Interviewer: The binder covers a mostly helical surface, edged by loops, on an unannotated Verrucomicrobiota protein, possibly a single domain of it.

The target is: MKPNKLYEIAPPGRILREEFLEDSGITQTALAKALGLTQPRVNELLQGRRRLTADDALRLGRFFGTDAQFWMNLQSAYDLLTAERIIGKKIEREVMPMAS

The starting minibinder is: PEEFLERAFESGDKEKIFEGAREYVERQSPEVIRKAREKLGISPEKINRLIFIGVQAEIFLYFVANPGGEGIREKVYEVVERVLEKFRRWLDSR

Modelled complex:
Amino acid sequence: MKPNKLYEIAPPGRILREEFLEDSGITQTALAKALGLTQPRVNELLQGRRRLTADDALRLGRFFGTDAQFWMNLQSAYDLLTAERIIGKKIEREVMPMAS
Amino acid sequence: PEEFLERAFESGDKEKIFEGAREYVERQSPEVIRKAREKLGISPEKINRLIFIGVQAEIFLYFVANPGGEGIREKVYEVVERVLEKFRRWLDSR
């Protein structure tokens, strides 16, 4: 299934980079220090190579003043959209609904 | 004011529902936009984008949990109102 043209579920790391960092002047190094995370971990989050965990969401929520649920919703939506595209048909073949 | 969104619900078209939700956010956000501009200097476009990013994710997750879209009308209104209130509280805490 292709992405919907009228909306896009972006990876949380892209949202963090584009909406929170690019206009703020906060560097990746400063963000890592503020969050208590390593620079490699922050880099991987921003590049979309690392999944945003609940730990990350709580730290981001405290630092930016957003709640952690915002970040977890983004990650959940992205995970489900991308997993459906990649393995959805495989799952349909391999797993049968229990009640029917 | 909700005319565009109500037509989207009647159509059952998910794309139109997301589009209608975005337009509804933009109509309901003027107070939040004013506060964001006054307190943080954030542009109206950016604040609307941030609000809708959160709203879109929740509506999408609702469709995942409810593939037939039952209850979507009430859910969309609830999500938009709640996300706006969260942003308002966030701005007030600054």
């Amino acid at each position: 299934m292709k992405p919907n043209k009228l909306y896009e579920i972006a990876p949380p790391g892209r949202i963090l980079r584009e909406e929170f960092l690019e206009d703020s002047g906060i560097t990746q190094t400063a963000l890592a220090k503020a969050l208590g995370l390593t620079q490699p971990r922050v880099n991987e989050l921003l590049q979309g190579r690392r999944r945003l965990t609940a730990d990350d969401a709580l730290r981001l929520g405290r630092f930016f003043g957003t709640d952690a649920q915002f970040w977890m919703n983004l990650q959940s939506a992205y995970d489900l959209l991308t997993a459906e595209r990649i393995i959805g048909k495989k799952i349909e073949r391999e797993v049968m609904p229990m009640a029917s | 004011p909700e005319e565009f969104l109500e037509r989207a619900f009647e159509s059952g078209d998910k794309e139109k529902i997301f589009e209608g939700a975005r337009e509804y956010v933009e109509r309901q956000s003027p107070e939040v936009i004013r506060k964001a501009r006054e307190k943080l200097g954030i542009s109206p476009e950016k604040i609307n984008r941030l609000i809708f990013i959160g709203v879109q994710a929740e509506i999408f997750l609702y469709f995942v949990a409810n593939p037939g879209g039952e209850g979507i009308r009430e859910k969309v209104y609830e999500v938009v109102e709640r996300v706006l209130e969260k942003f308002r509280r966030w701005l007030d805490s600054r």

How do they meet?

Designer: The binder's third helix runs from the target's acidic E19 and D23, across hydrophobic F70, L74 and L80, to the loop around Y7. Its fourth helix reaches target F64, G65 and D67. All structures and effects here come from computer predictions of the interface, not from measurements.

Interviewer: What does F18W+Q56L+A57V do?

Designer: It brings a large predicted loss. W18 reaches target P3, K5 and L6, L56 trades target Y7 for L6 and I9, and V57 keeps its neighbours, while binder I53 leaves target L74. These contacts single out no cause.

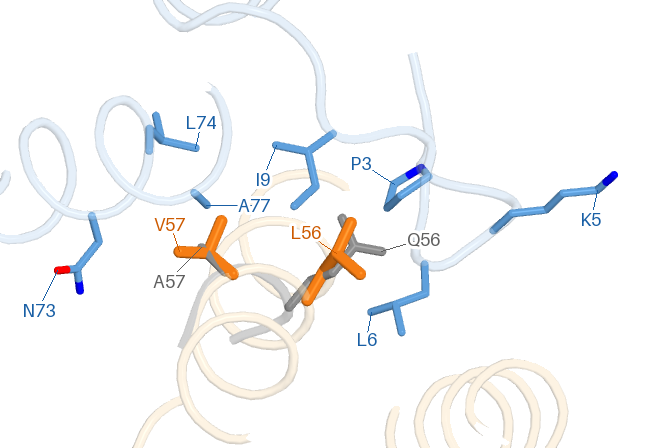
A57V and Q56L near target L6, I9, N73 and L74, with old side chains gray, new ones orange and target residues blue. Each close-up shows one of several predicted models, with close polar atoms joined by dashes; the text follows the consensus of the predictions, so the two can differ.

Interviewer: And F18K+L50F+E58V+F60L?

Designer: Another large predicted loss. Binder F60 spans target I9, A77, L80 and L81, whereas leucine reaches only L81. The other substituted positions keep their partners, so the missing ring is a plausible cause.

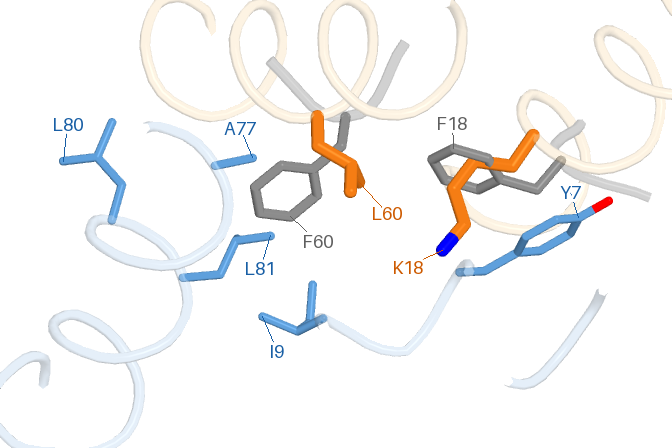
F60L and F18K with target Y7, I9, A77, L80 and L81.

Interviewer: How about Q56K+V64F?

Designer: A predicted gain, making this the best design so far. Where glutamine rests against target Y7, lysine lies along L6, Y7 and I9 and hydrogen-bonds to the backbone of L6 and E8. Its amine probably suits the loop's exposed carbonyls, though binder F64, still on target L80, may contribute.

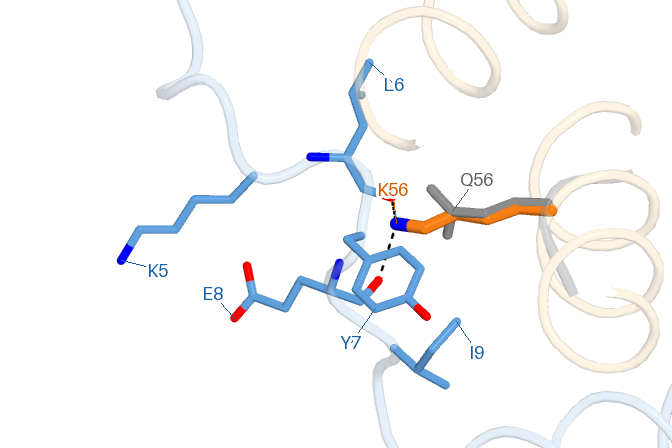
Q56K beside the target loop from K5 to I9.

Interviewer: Building on that, F18M+R49Y+K56R+L61W?

Designer: The predicted loss is large. Y49 cannot keep the salt bridge to target E19, R56 retains only the bond to target L6, and W61 abandons target N73, S76 and A77 for L80. Any of these could matter.

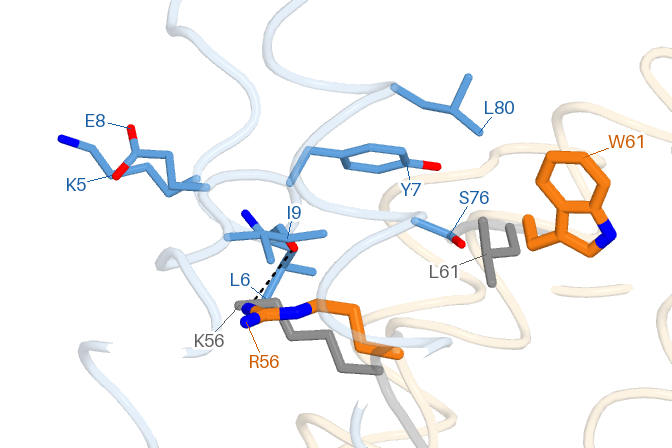
K56R and L61W with target L6, E8, S76 and L80.

Interviewer: What happens with R49F+L50M?

Designer: This mutant shows a predicted loss. F49 touches target E19 without pairing with its charge, and M50 keeps target F20 but leaves E19. That acid seems to prefer a positive partner.

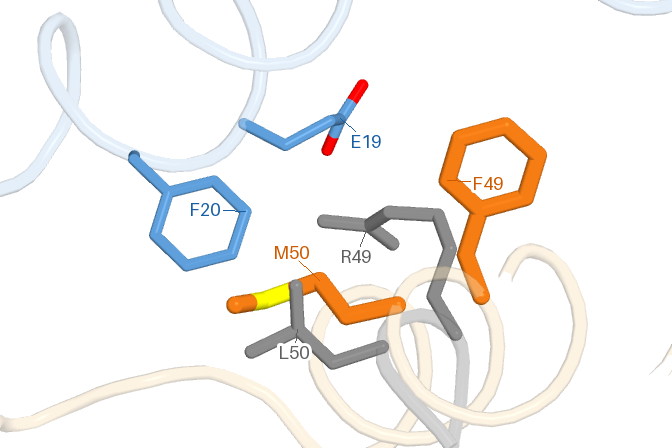
L50M and R49F beside target E19 and F20.

Interviewer: And E19L+G54F+F60W?

Designer: That gives a predicted gain, and all three carry forward. Glycine 54 hardly reaches target F70, while phenylalanine covers F70 and L74, apparently filling a hydrophobic gap. W60 adds a hydrogen bond to the target's Y7 backbone, which a phenylalanine ring cannot donate. Binder L19 stays against target L6. Their contributions can't be separated.

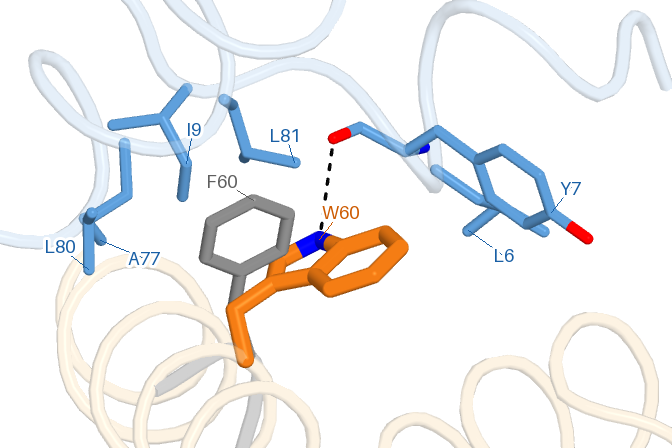
F60W among target Y7, I9, A77 and L81.

Interviewer: What about L19M+E58T+L61A?

Designer: A large predicted loss, with no reliable placement of the binder and so no new contacts to read. Alanine may be too short to replace L61 against target N73, S76 and A77.

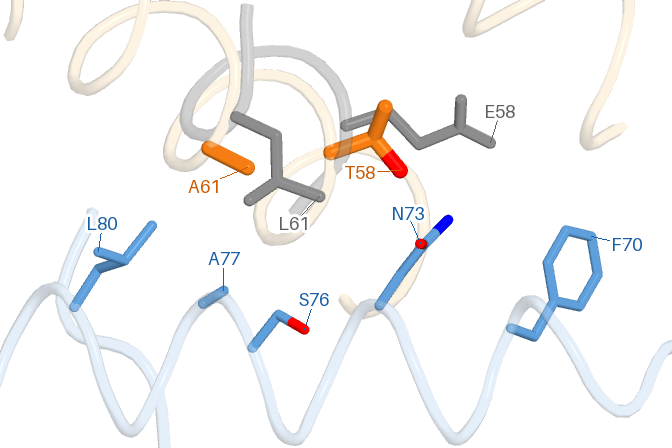
L61A and E58T with target F70, N73, S76 and A77.

Interviewer: How does K46R+L50Y fare?

Designer: It suffers a large predicted loss. K46 bonds to the target's E19 backbone and pairs with D23, whereas arginine only grazes D23 and S24. Y50 keeps target F20 but loses E19. Binder R49 picks up target D23, apparently without compensating.

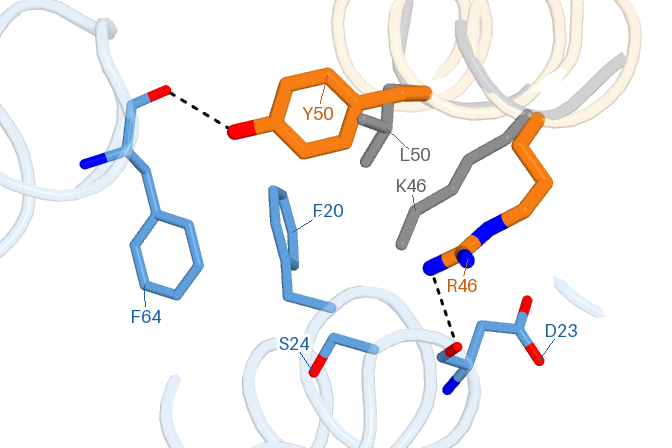
K46R and L50Y near target F20, D23 and S24, with the old binder laid onto the new pose.

Interviewer: And E15L+K56R+F64V+F87L?

Designer: Again a large predicted loss. R56 drops the bond to target E8, V64 gives up target L81 and E84, and L87 loses target F70. Binder W60 also loses its hydrogen bond, so the damage may be shared.

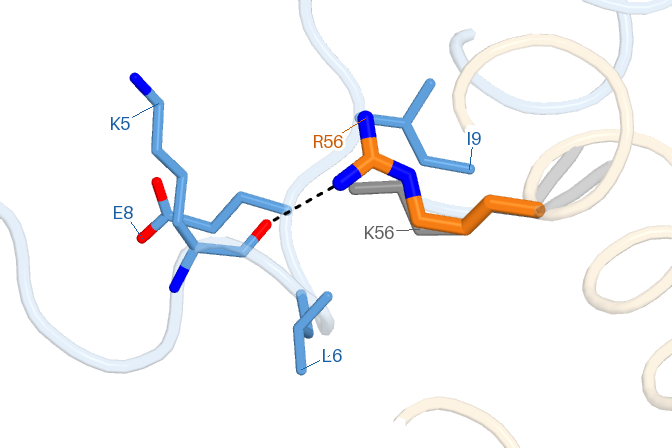
K56R beside target K5, L6, E8 and I9.

Interviewer: What comes of E58L+F87H?

Designer: The result is a large predicted loss. L58 settles against target N73, but the more polar H87 fails to hold target F70 as phenylalanine does. That lost aromatic contact may be responsible.

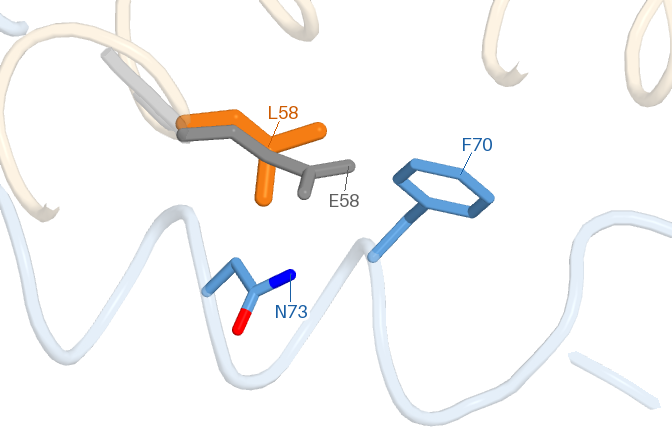
E58L beside target F70 and N73.

Interviewer: What of K14R+L19A+F52I+A57G?

Designer: This too is a large predicted loss. A19 and I52 withdraw from target L6, and G57 only skims target N73 and L74. Smaller side chains probably leave gaps, and glycine may also loosen the helix.

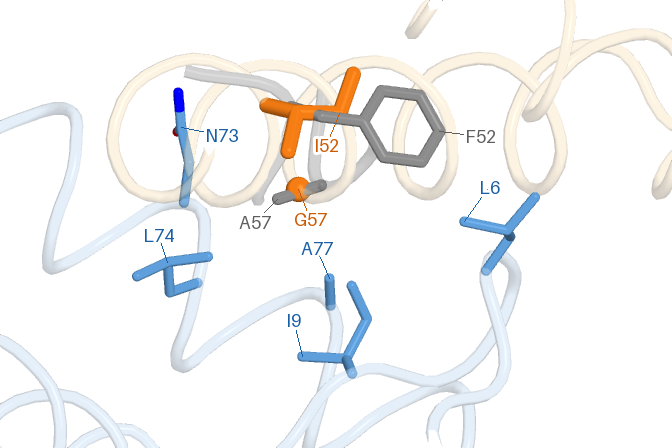
A57G and F52I with target L6, N73 and L74.

Interviewer: And R22K+E58I+L61E?

Designer: A predicted loss, despite new contacts. K22 shifts from target M1 to L6, I58 meets target F70 and N73, and E61 hydrogen-bonds to target N73 and S76 but leaves A77. Those bonds may not repay the cost of partly burying a charge.

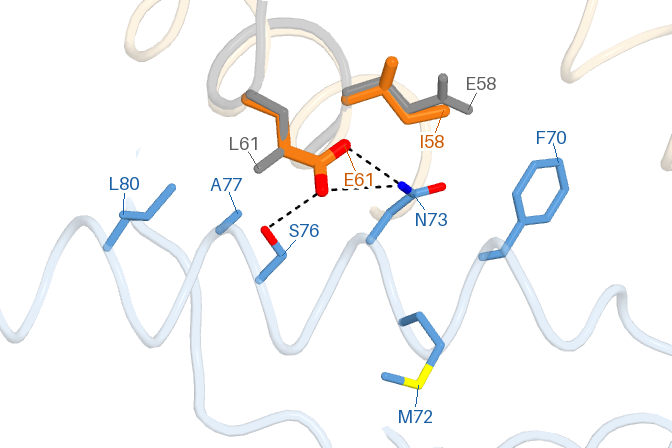
L61E and E58I with target F70, N73, S76 and A77.

Interviewer: How about F52W+L61F?

Designer: Here the predicted loss is large. W52 scarcely reaches target L6, and F61, like tryptophan earlier, moves from target N73, S76 and A77 to L80. Binder A57 loses its contacts too, suggesting that a ring fits poorly where L61 sits.

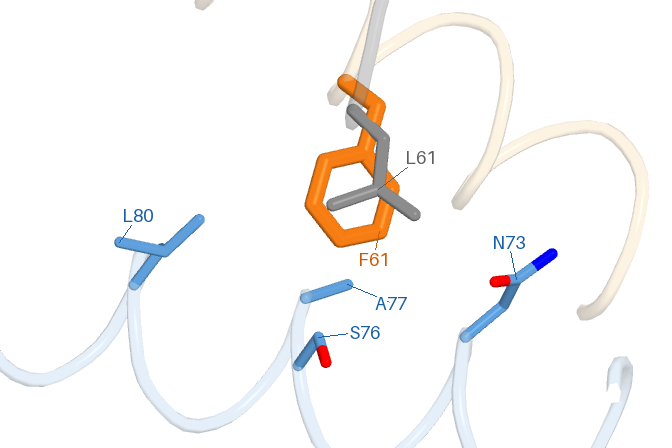
L61F near target N73, S76, A77 and L80.

Interviewer: What does E15R+F18L+L50I+K86R do?

Designer: It yields a predicted gain and becomes the best design so far. L18 moves from target Y7 to L6, while R15 keeps the backbone bond to target Y7. I50 still covers target E19 and F20, and R86 preserves the salt bridge to target D67. Binder E58 gains a hydrogen bond to target N73. No single substitution clearly explains the gain.

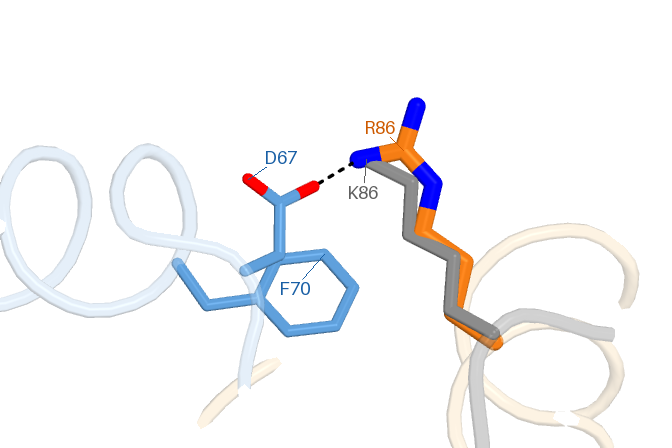
K86R beside target D67 and F70.

Interviewer: From there, F54Y+K56M+R82V?

Designer: A large predicted loss follows. Methionine's side chain cannot donate lysine's hydrogen bonds to target K5 and E8. Y54 keeps target F70 but loses F20 and L74, perhaps because its hydroxyl suits that greasy patch poorly.

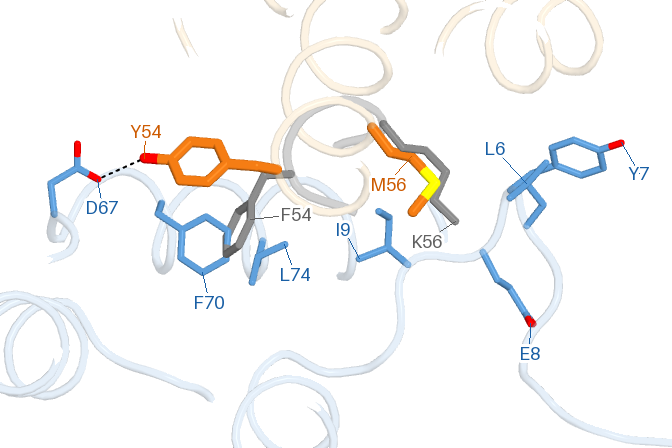
K56M and F54Y with target E8, I9, F70 and L74.

Interviewer: And R15Q+R22K+F64W?

Designer: It produces a large predicted loss. Q15 touches target Y7 without the backbone bond, and W64 keeps target L80 and E84 but loses L81. These modest changes don't fully explain the size.

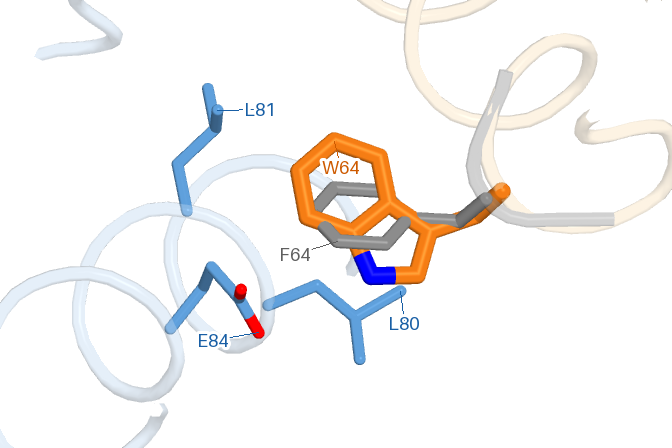
F64W beside target L80, L81 and E84.

Interviewer: Which design is best overall?

Designer: The one combining Q56K+V64F, E19L+G54F+F60W and E15R+F18L+L50I+K86R, a large predicted gain over the start with a confidently modelled interface.

Its sequence is: PEEFLERAFESGDKRKILLGAREYVERQSPEVIRKAREKLGISPEKINRIIFIFVKAEIWLYFFANPGGEGIREKVYEVVERVLERFRRWLDSR

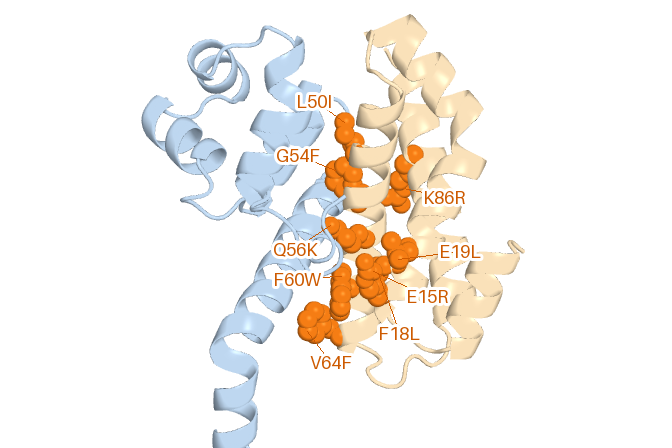
The final complex, target pale blue and binder pale orange, with side chains that differ from the start as orange spheres.

Interviewer: So what does this target want from a binder?

Designer: Every mutant combines substitutions, so each preference is an inference. The predictions favor a hydrophobic centre on the third helix: F54 on target F20, F70 and L74, L61 on target N73, S76 and A77, and binder F64 on target L80 and L81. At the target's K5 to I9 loop, they favor K56 and W60 as hydrogen-bond donors to the backbone, with binder L18, L19 and F52 around target L6. At the edges, they favor positive K46, R49 and R86 facing target D23, E19 and D67, respectively.

They disfavor replacing lysine at binder 46 or 56, even with arginine, removing the charge at 49, putting a ring, an acid or alanine at 61, and shrinking the hydrophobic side chains at 57, 60 or 87.